# Designing a binder for Armadillo repeat-containing protein 8

Target sequence: MSLQVLNLLVNALTHDEANVRTAACICLKTVSRSIKNLSAGYFMNERIVIPLVRLLSDLCTSVQVAALGAISNIVVDFTPNKSTIIQCGGIKELVHLTKSMDSSLRLNAVWSLRNMIFLADKMCKEAIFMELTASSVATLICDPEPSCRIL

Starting binder: MKLVSATKGTKYPGNPNAKELLADDDDDGTSILYQYEEDGKLILVLTRTDDDDPDDDEVYTFVFDKN

Predicted starting complex, target first:
């Protein structure tokens, strides 16, 4: 697979039609092994990962599911993509989707987090833990009892 | 190069000039990505097949204008 083809698929991720964005995600999922080989330099990781993470908040659920599938495959053994996911706020989006009412979104979000953790370094695991903890304990820390004393 | 169309179908008739870029085989089936050129356009075809049911096959076709 050539760099030209990869760039074409990535550009399709921002297309106006939801069917095009969905198909682009499915293609990137299928070719994820070649993506890792082509993006061995740092210049391509952000160009691939950032649009996929933006699709996690797409208005169309089918696009969100397809983006989760692509993300799970591109991160599973590849530290550079894990790092980019963290830097662009992707862990927050993944954790949010684990609480979705849609079962496909929940399942795929959990699977993507599992693949983020698999073979991850300590810093990546800590970043994931921080987001999971914040999501779980927000009510415990949002209003400390002595907060009124500051007023 | 600009995307002209992307369509979903159920059948890939084949192109003798198509190049298989990648194949992926997992528990749910087989995916193959093909590339060819036709009439000044670059065409990518992603085929996804269910091992047990060819009626569930999915074919995604992307057409790019080279200019």
């Amino acid at each position: 697979m050539s760099l030209q083809v990869l760039n074409l698929l990535v550009n399709a991720l921002t297309h106006d039609e939801a069917n095009v964005r969905t198909a682009a995600c499915i293609c990137l999922k299928t070719v994820s092994r070649s993506i890792k080989n082509l993006s061995a330099g740092y210049f391509m990781n952000e160009r691939i990962v950032i649009p996929l993470v933006r699709l996690l908040s797409d208005l169309c659920t089918s696009v969100q599911v397809a983006a989760l599938g692509a993300i799970s495959n591109i991160v599973v053994d590849f530290t550079p993509n894990k790092s980019t996911i963290i830097q662009c706020g992707g862990i927050k989006e993944l954790v949010h989707l684990t609480k979705s009412m849609d079962s496909s979104l929940r399942l795929n979000a959990v699977w993507s987090l599992r693949n983020m953790i698999f073979l991850a370094d300590k810093m990546c695991k800590e970043a994931i833990f921080m987001e999971l903890t914040a999501s779980s304990v927000a009510t415990l820390i949002c209003d400390p009892e002595p907060s009124c004393r500051i007023l | 190069m600009k995307l002209v169309s992307a369509t979903k179908g159920t059948k890939y008739p084949g192109n003798p000039n198509a190049k298989e870029l990648l194949a992926d085989d997992d528990d749910d089936g087989t995916s193959i990505l093909y590339q060819y050129e036709e009439d000044g356009k670059l065409i990518l075809v992603l085929t996804r097949t269910d091992d047990d049911d060819p009626d569930d096959d999915e074919v995604y076709t992307f057409v790019f204008d080279k200019n």

Every structure and outcome here is computed, and none is a laboratory measurement.

## The binder's first and fourth strands

Problem: Where does A6F/L42F stand relative to the starting design?

Solution: Far ahead in predicted binding, so it becomes the working design. The binder's Ala6 reached only the target's Val20, whereas Phe6 also covers Asn19 and Ala23. Binder Leu42 grazed target Leu8, and Phe42 lies against Gln4, Val5 and Leu8. The rings probably bury more nonpolar surface, though neither can be credited alone.

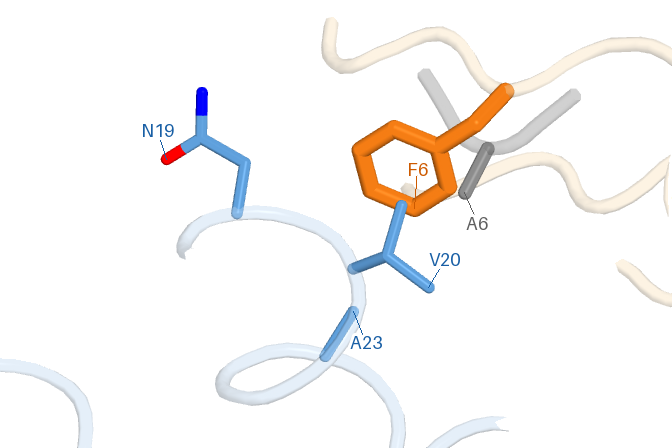
A6F beside target Asn19, Val20 and Ala23, with the old side chain gray, the new one orange and target residues blue. Each close-up shows one of several predicted models, with close polar atoms joined by dashes; the text counts only contacts that most of the models share.

Problem: Does L44A outperform the working design?

Solution: No, its predicted binding is far weaker. Binder Leu44 rests on target Val5, while alanine keeps no steady contact. Trimming the side chain to a methyl group likely leaves a gap, and the leucine stays.

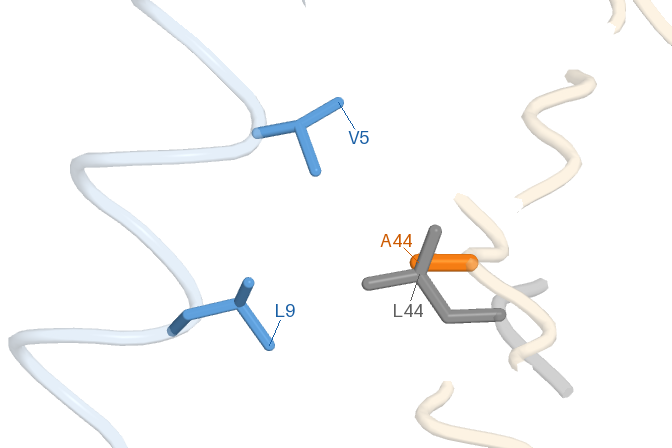
L44A with target Val5 and Leu9.

Problem: Is L46F an improvement?

Solution: Yes, a predicted improvement, and it is carried forward. Both binder side chains meet the target's Ile26, Cys27 and Thr30. The ring may fit this mostly nonpolar patch more closely, but the partners alone do not explain the gain.

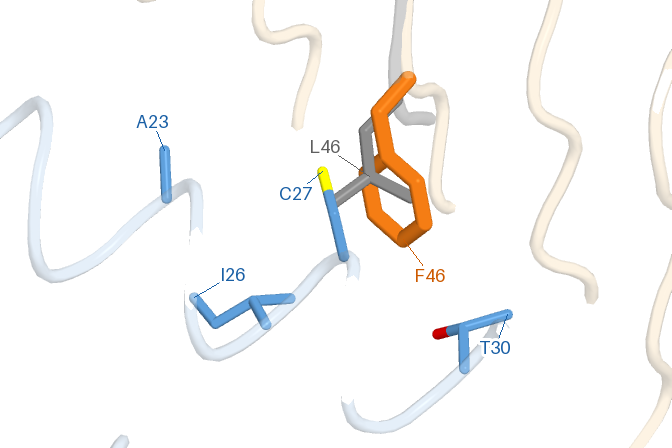
L46F with target Ala23, Ile26, Cys27 and Thr30.

## Around the target's Leu8 and Leu9

Problem: Does F64D improve binding, or is it a liability?

Solution: It is a large predicted liability and is dropped. The binder's Asp64 still touches target Leu8, as Phe64 did, but a carboxylate is probably costly to strip of water beside a leucine. Binder Leu3 and Phe6 also lose target His15 and Val20, respectively.

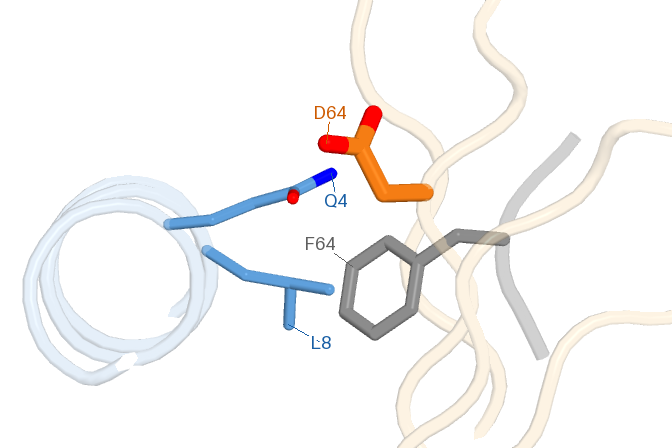
F64D with target Gln4 and Leu8.

Problem: Where does D51Y/F64Y stand?

Solution: Ahead in predicted binding, and both replacements are kept. Binder Tyr64 preserves the packing against target Leu8 and adds a hydrogen bond to its backbone. Binder loop position 51 has no steady target contact before or after. The new bond is a plausible cause, although the pair is not separated.

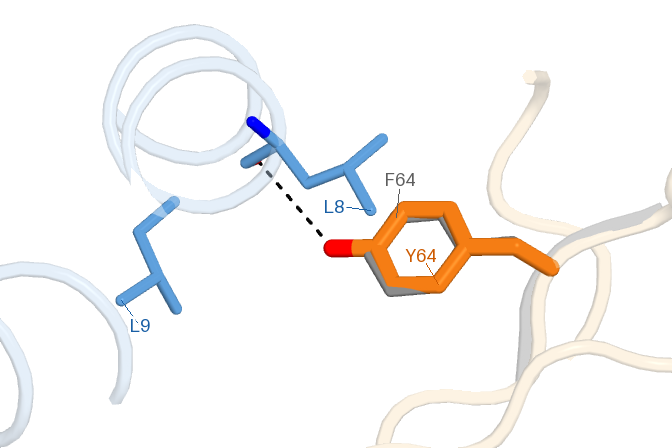
F64Y with target Leu8 and Leu9.

Problem: Does F62L outperform the working design?

Solution: No, it is predicted to underperform. Binder Phe62 spans target Leu9, Ala23 and Cys27, and leucine holds none of them steadily. Being hydrophobic seems insufficient without the ring's reach, so Phe62 remains.

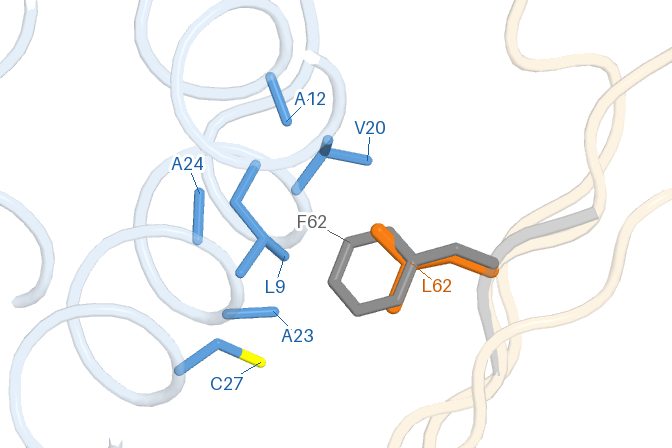
F62L with target Leu9, Ala12, Val20, Ala23, Ala24 and Cys27.

Problem: Is F42M/L44M an improvement?

Solution: No, the prediction is a step backward, and neither is kept. Binder Met42 only brushes target Leu8, where Phe42 covered Val5 and Leu8. Binder Met44 retains target Val5 and adds Leu9. Two flexible chains may pack less firmly, but their effects cannot be told apart.

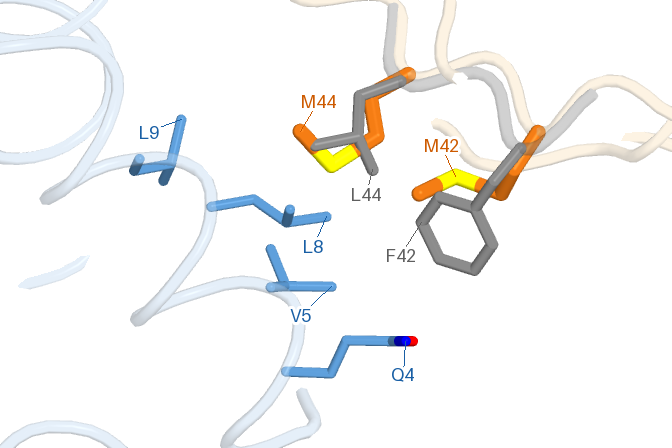
F42M/L44M with target Gln4, Val5, Leu8 and Leu9.

## The target's helix from Ala23 to Ser34

Problem: Does L22Y help binding, or is it a liability?

Solution: Neither; it is predicted to be neutral. Binder Leu22 touches target Thr30, Val31 and Ser34. Tyrosine keeps only Val31 but hydrogen-bonds to target Ser2, perhaps an even trade. Leu22 stays.

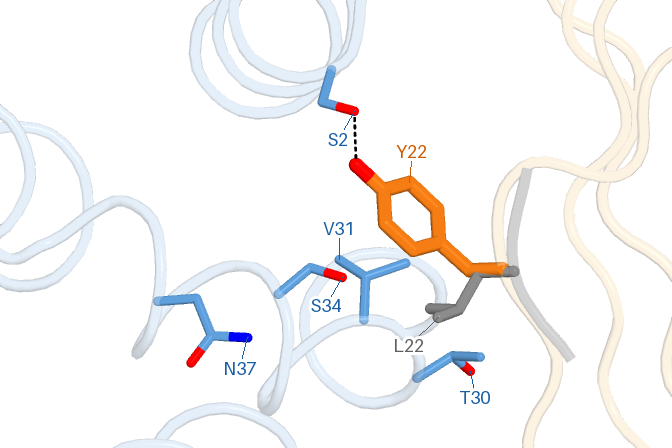
L22Y with target Ser2, Thr30, Val31, Ser34 and Asn37.

Problem: Where does F46M stand?

Solution: Behind the working design in predicted binding, so Phe46 stays. Binder Met46 keeps target Cys27 and Thr30 but lets go of Ile26, and binder Asp24 stops packing against target Arg33. Whether these losses cause the decline is uncertain.

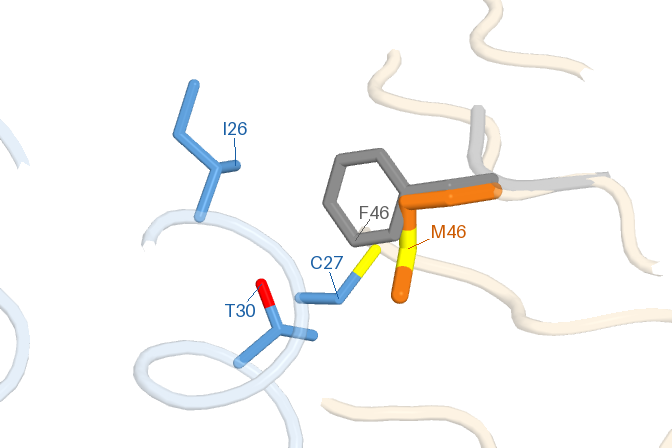
F46M with target Ile26, Cys27 and Thr30.

Problem: Does Y60F outperform the working design?

Solution: Yes, it is predicted to, and it is carried forward. Either ring at binder position 60 rests on target Ala23 and Ile26. The tyrosine hydroxyl has no modelled hydrogen bond to the target, so removing it may suit these nonpolar neighbors. Binder Leu44 also gains target Leu9.

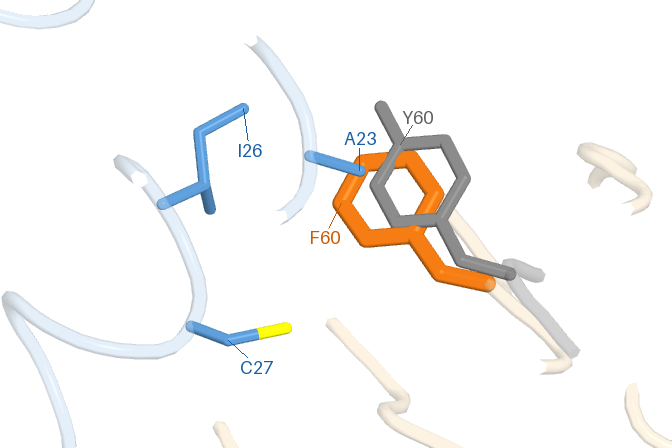
Y60F with target Ala23, Ile26 and Cys27.

## Binder positions 3, 6 and 46

Problem: Is L3F an improvement?

Solution: No, predicted binding is on par. Binder Phe3 meets the same target residues as leucine, His15 and Val20. The added bulk apparently offers little, and Leu3 remains.

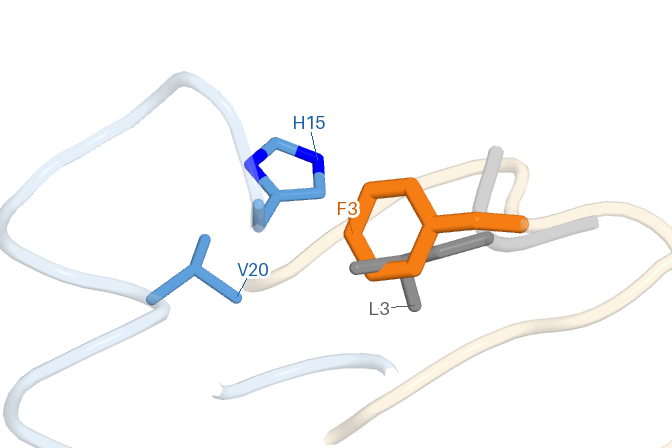
L3F with target His15 and Val20.

Problem: Does F46H help binding, or is it a liability?

Solution: It is neutral in the prediction and is not adopted. Binder His46 gives up the phenylalanine's contact with target Ile26, keeps Cys27 and Thr30, and hydrogen-bonds to Thr30. That bond may offset the lost packing.

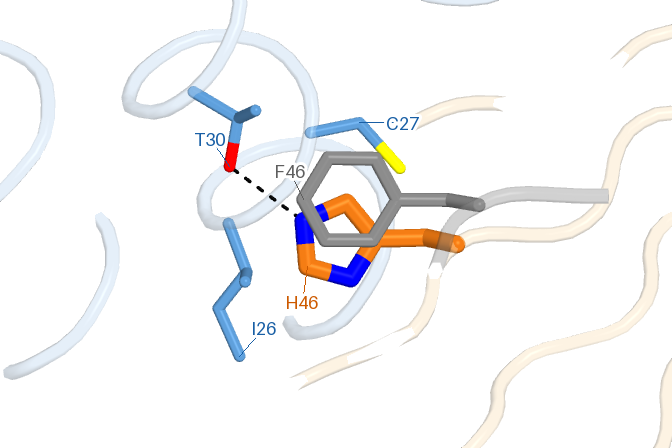
F46H with target Ile26, Cys27 and Thr30.

Problem: Where does F46K stand?

Solution: Level in predicted binding, so Phe46 stays. Binder Lys46 touches target Cys27 and Thr30, presumably through its hydrocarbon stem, and loses Ile26. Methionine had those same partners and fell behind in an earlier working design, so the contacts do not explain this position's preferences.

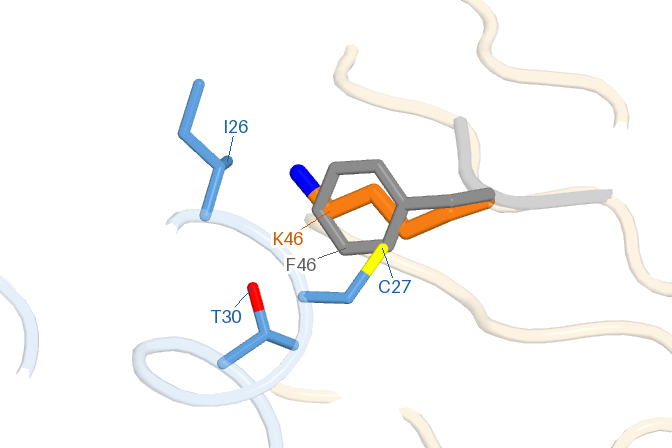
F46K with target Ile26, Cys27 and Thr30.

Problem: Does L3F/F6Y outperform the working design?

Solution: No, they are predicted to perform alike, and neither replacement is kept. Binder Phe3 again meets target His15 and Val20, while Tyr6 retains Asn19, Val20 and Ala23. With L3F neutral alone, the extra hydroxyl seems merely tolerated.

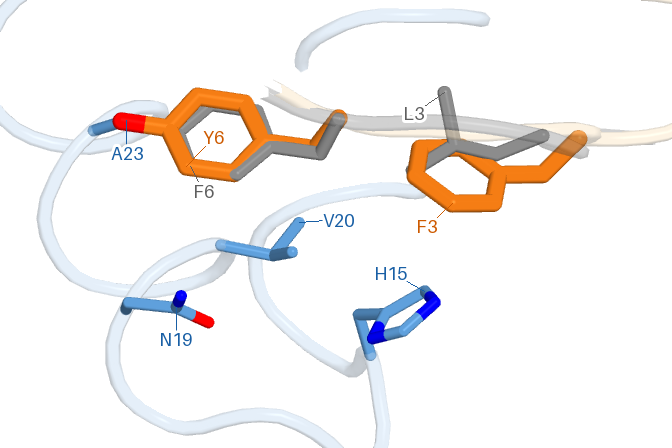
L3F/F6Y with target His15, Asn19, Val20 and Ala23.

## The binder's second strand and chain ends

Problem: Is D24Q/Y64M an improvement?

Solution: No, it is a predicted step backward and is set aside. Binder Asp24 forms a salt bridge with target Arg33, whereas uncharged Gln24 just skims Thr30. Binder Met64 still touches target Leu8 but cannot make the tyrosine's hydrogen bond. Either loss could matter.

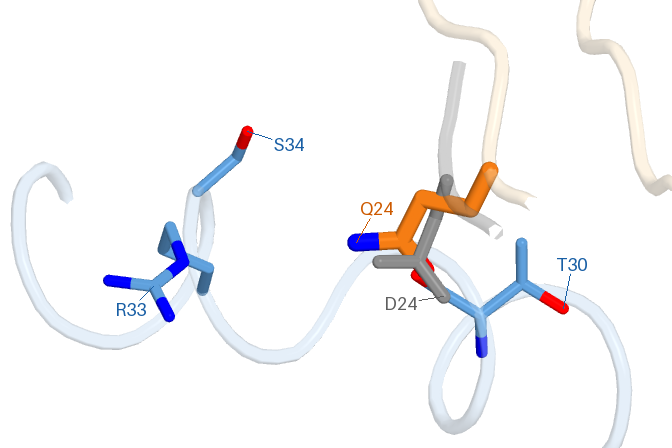
D24Q with target Thr30, Arg33 and Ser34.

Problem: Does L22A/F42L help binding, or is it a liability?

Solution: Neither, by prediction, so the working design is unchanged. Binder position 22 goes from target Met1, Val31 and Ser34 to Thr30 and Val31. Binder Leu42 only grazes target Gln4 and Leu8, losing the ring's hold on Val5. The tie hints that Phe42 is dispensable, though the second replacement could mask a cost.

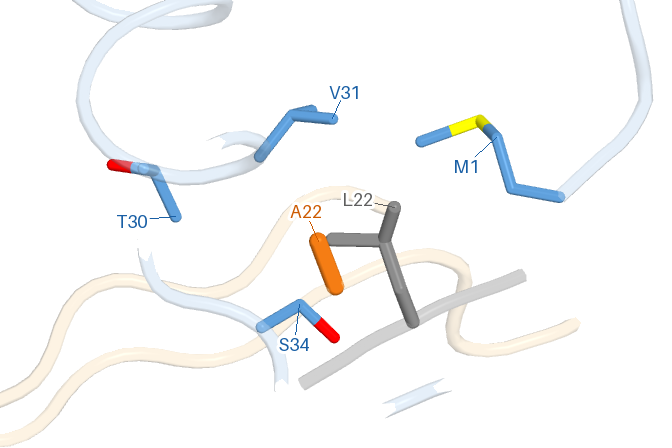
L22A with target Met1, Thr30, Val31 and Ser34.

Problem: Where does A23I stand?

Solution: Level in predicted binding, and it is not kept. Binder position 23 scarcely reaches target Ser34 as either residue, so the larger side chain probably has little to bury.

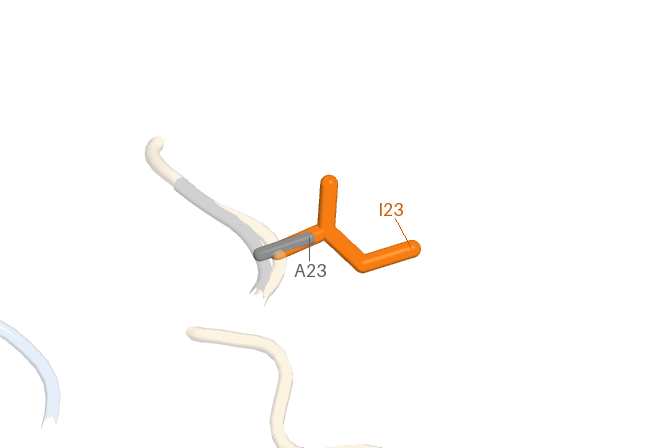
A23I, with no target residue close enough to draw.

Problem: Does L3D/Y64R outperform the working design?

Solution: No, it is predicted to underperform by a wide margin and is dropped. Binder Asp3 loses target His15 and Val20. Binder Arg64 hydrogen-bonds to target Gln4 but abandons both the packing and the backbone bond at Leu8. Each replacement puts a charge where nonpolar surface was packed, a likely cost whose division is unknown.

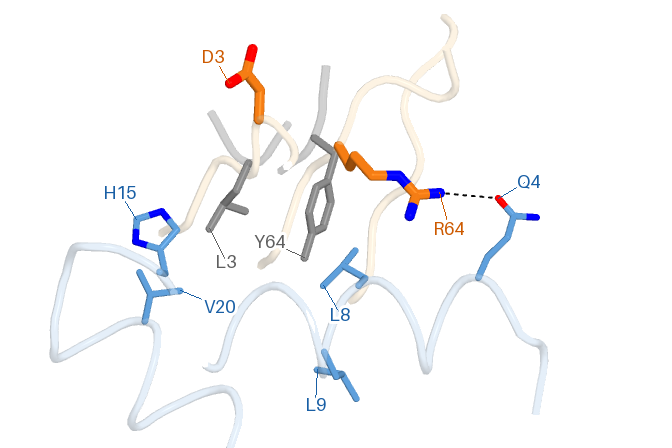
L3D/Y64R with target Gln4, Leu8, Leu9, His15 and Val20.

## What the target wants

The best design carries A6F/L42F/L46F/D51Y/Y60F/F64Y. Its predicted binding is far better than the start's, and its interface is modelled with confidence.

Final binder: MKLVSFTKGTKYPGNPNAKELLADDDDDGTSILYQYEEDGKFILVFTRTDYDDPDDDEVFTFVYDKN

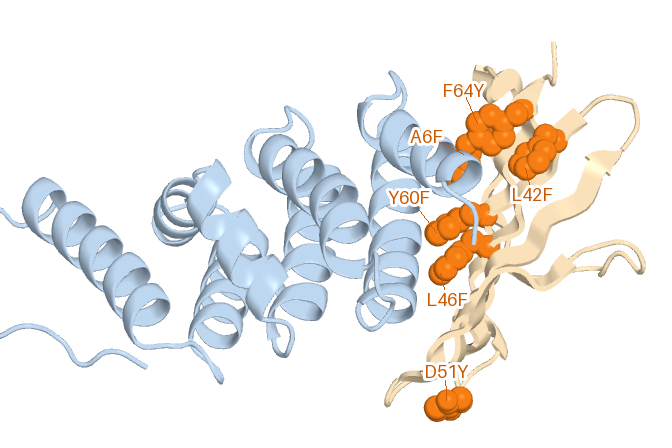
The final complex, with the target pale blue, the binder pale orange and side chains that differ from the start as orange spheres.

The predictions favor a broad nonpolar binder sheet laid across the target's helices. Binder Leu44 supplies bulk against target Val5 and Leu9, and Phe62 reaches Leu9, Ala23 and Cys27. Binder position 60 prefers phenylalanine to tyrosine over target Ala23 and Ile26. Position 64 suits an aromatic ring on target Leu8, with tyrosine adding a backbone hydrogen bond.

Other binder positions allow more choice. Position 6 takes phenylalanine or tyrosine near target Val20, and position 3 leucine or phenylalanine. At 46, phenylalanine beats leucine and methionine, yet histidine and lysine match it. Positions 22 and 23 appear forgiving. The case for Phe42, and for Asp24's salt bridge to target Arg33, rests on paired replacements.

The predictions argue against shrinking binder Leu44 or Phe62 and against aspartate at 64. Less certainly, they also disfavor arginine at 64 and aspartate at 3.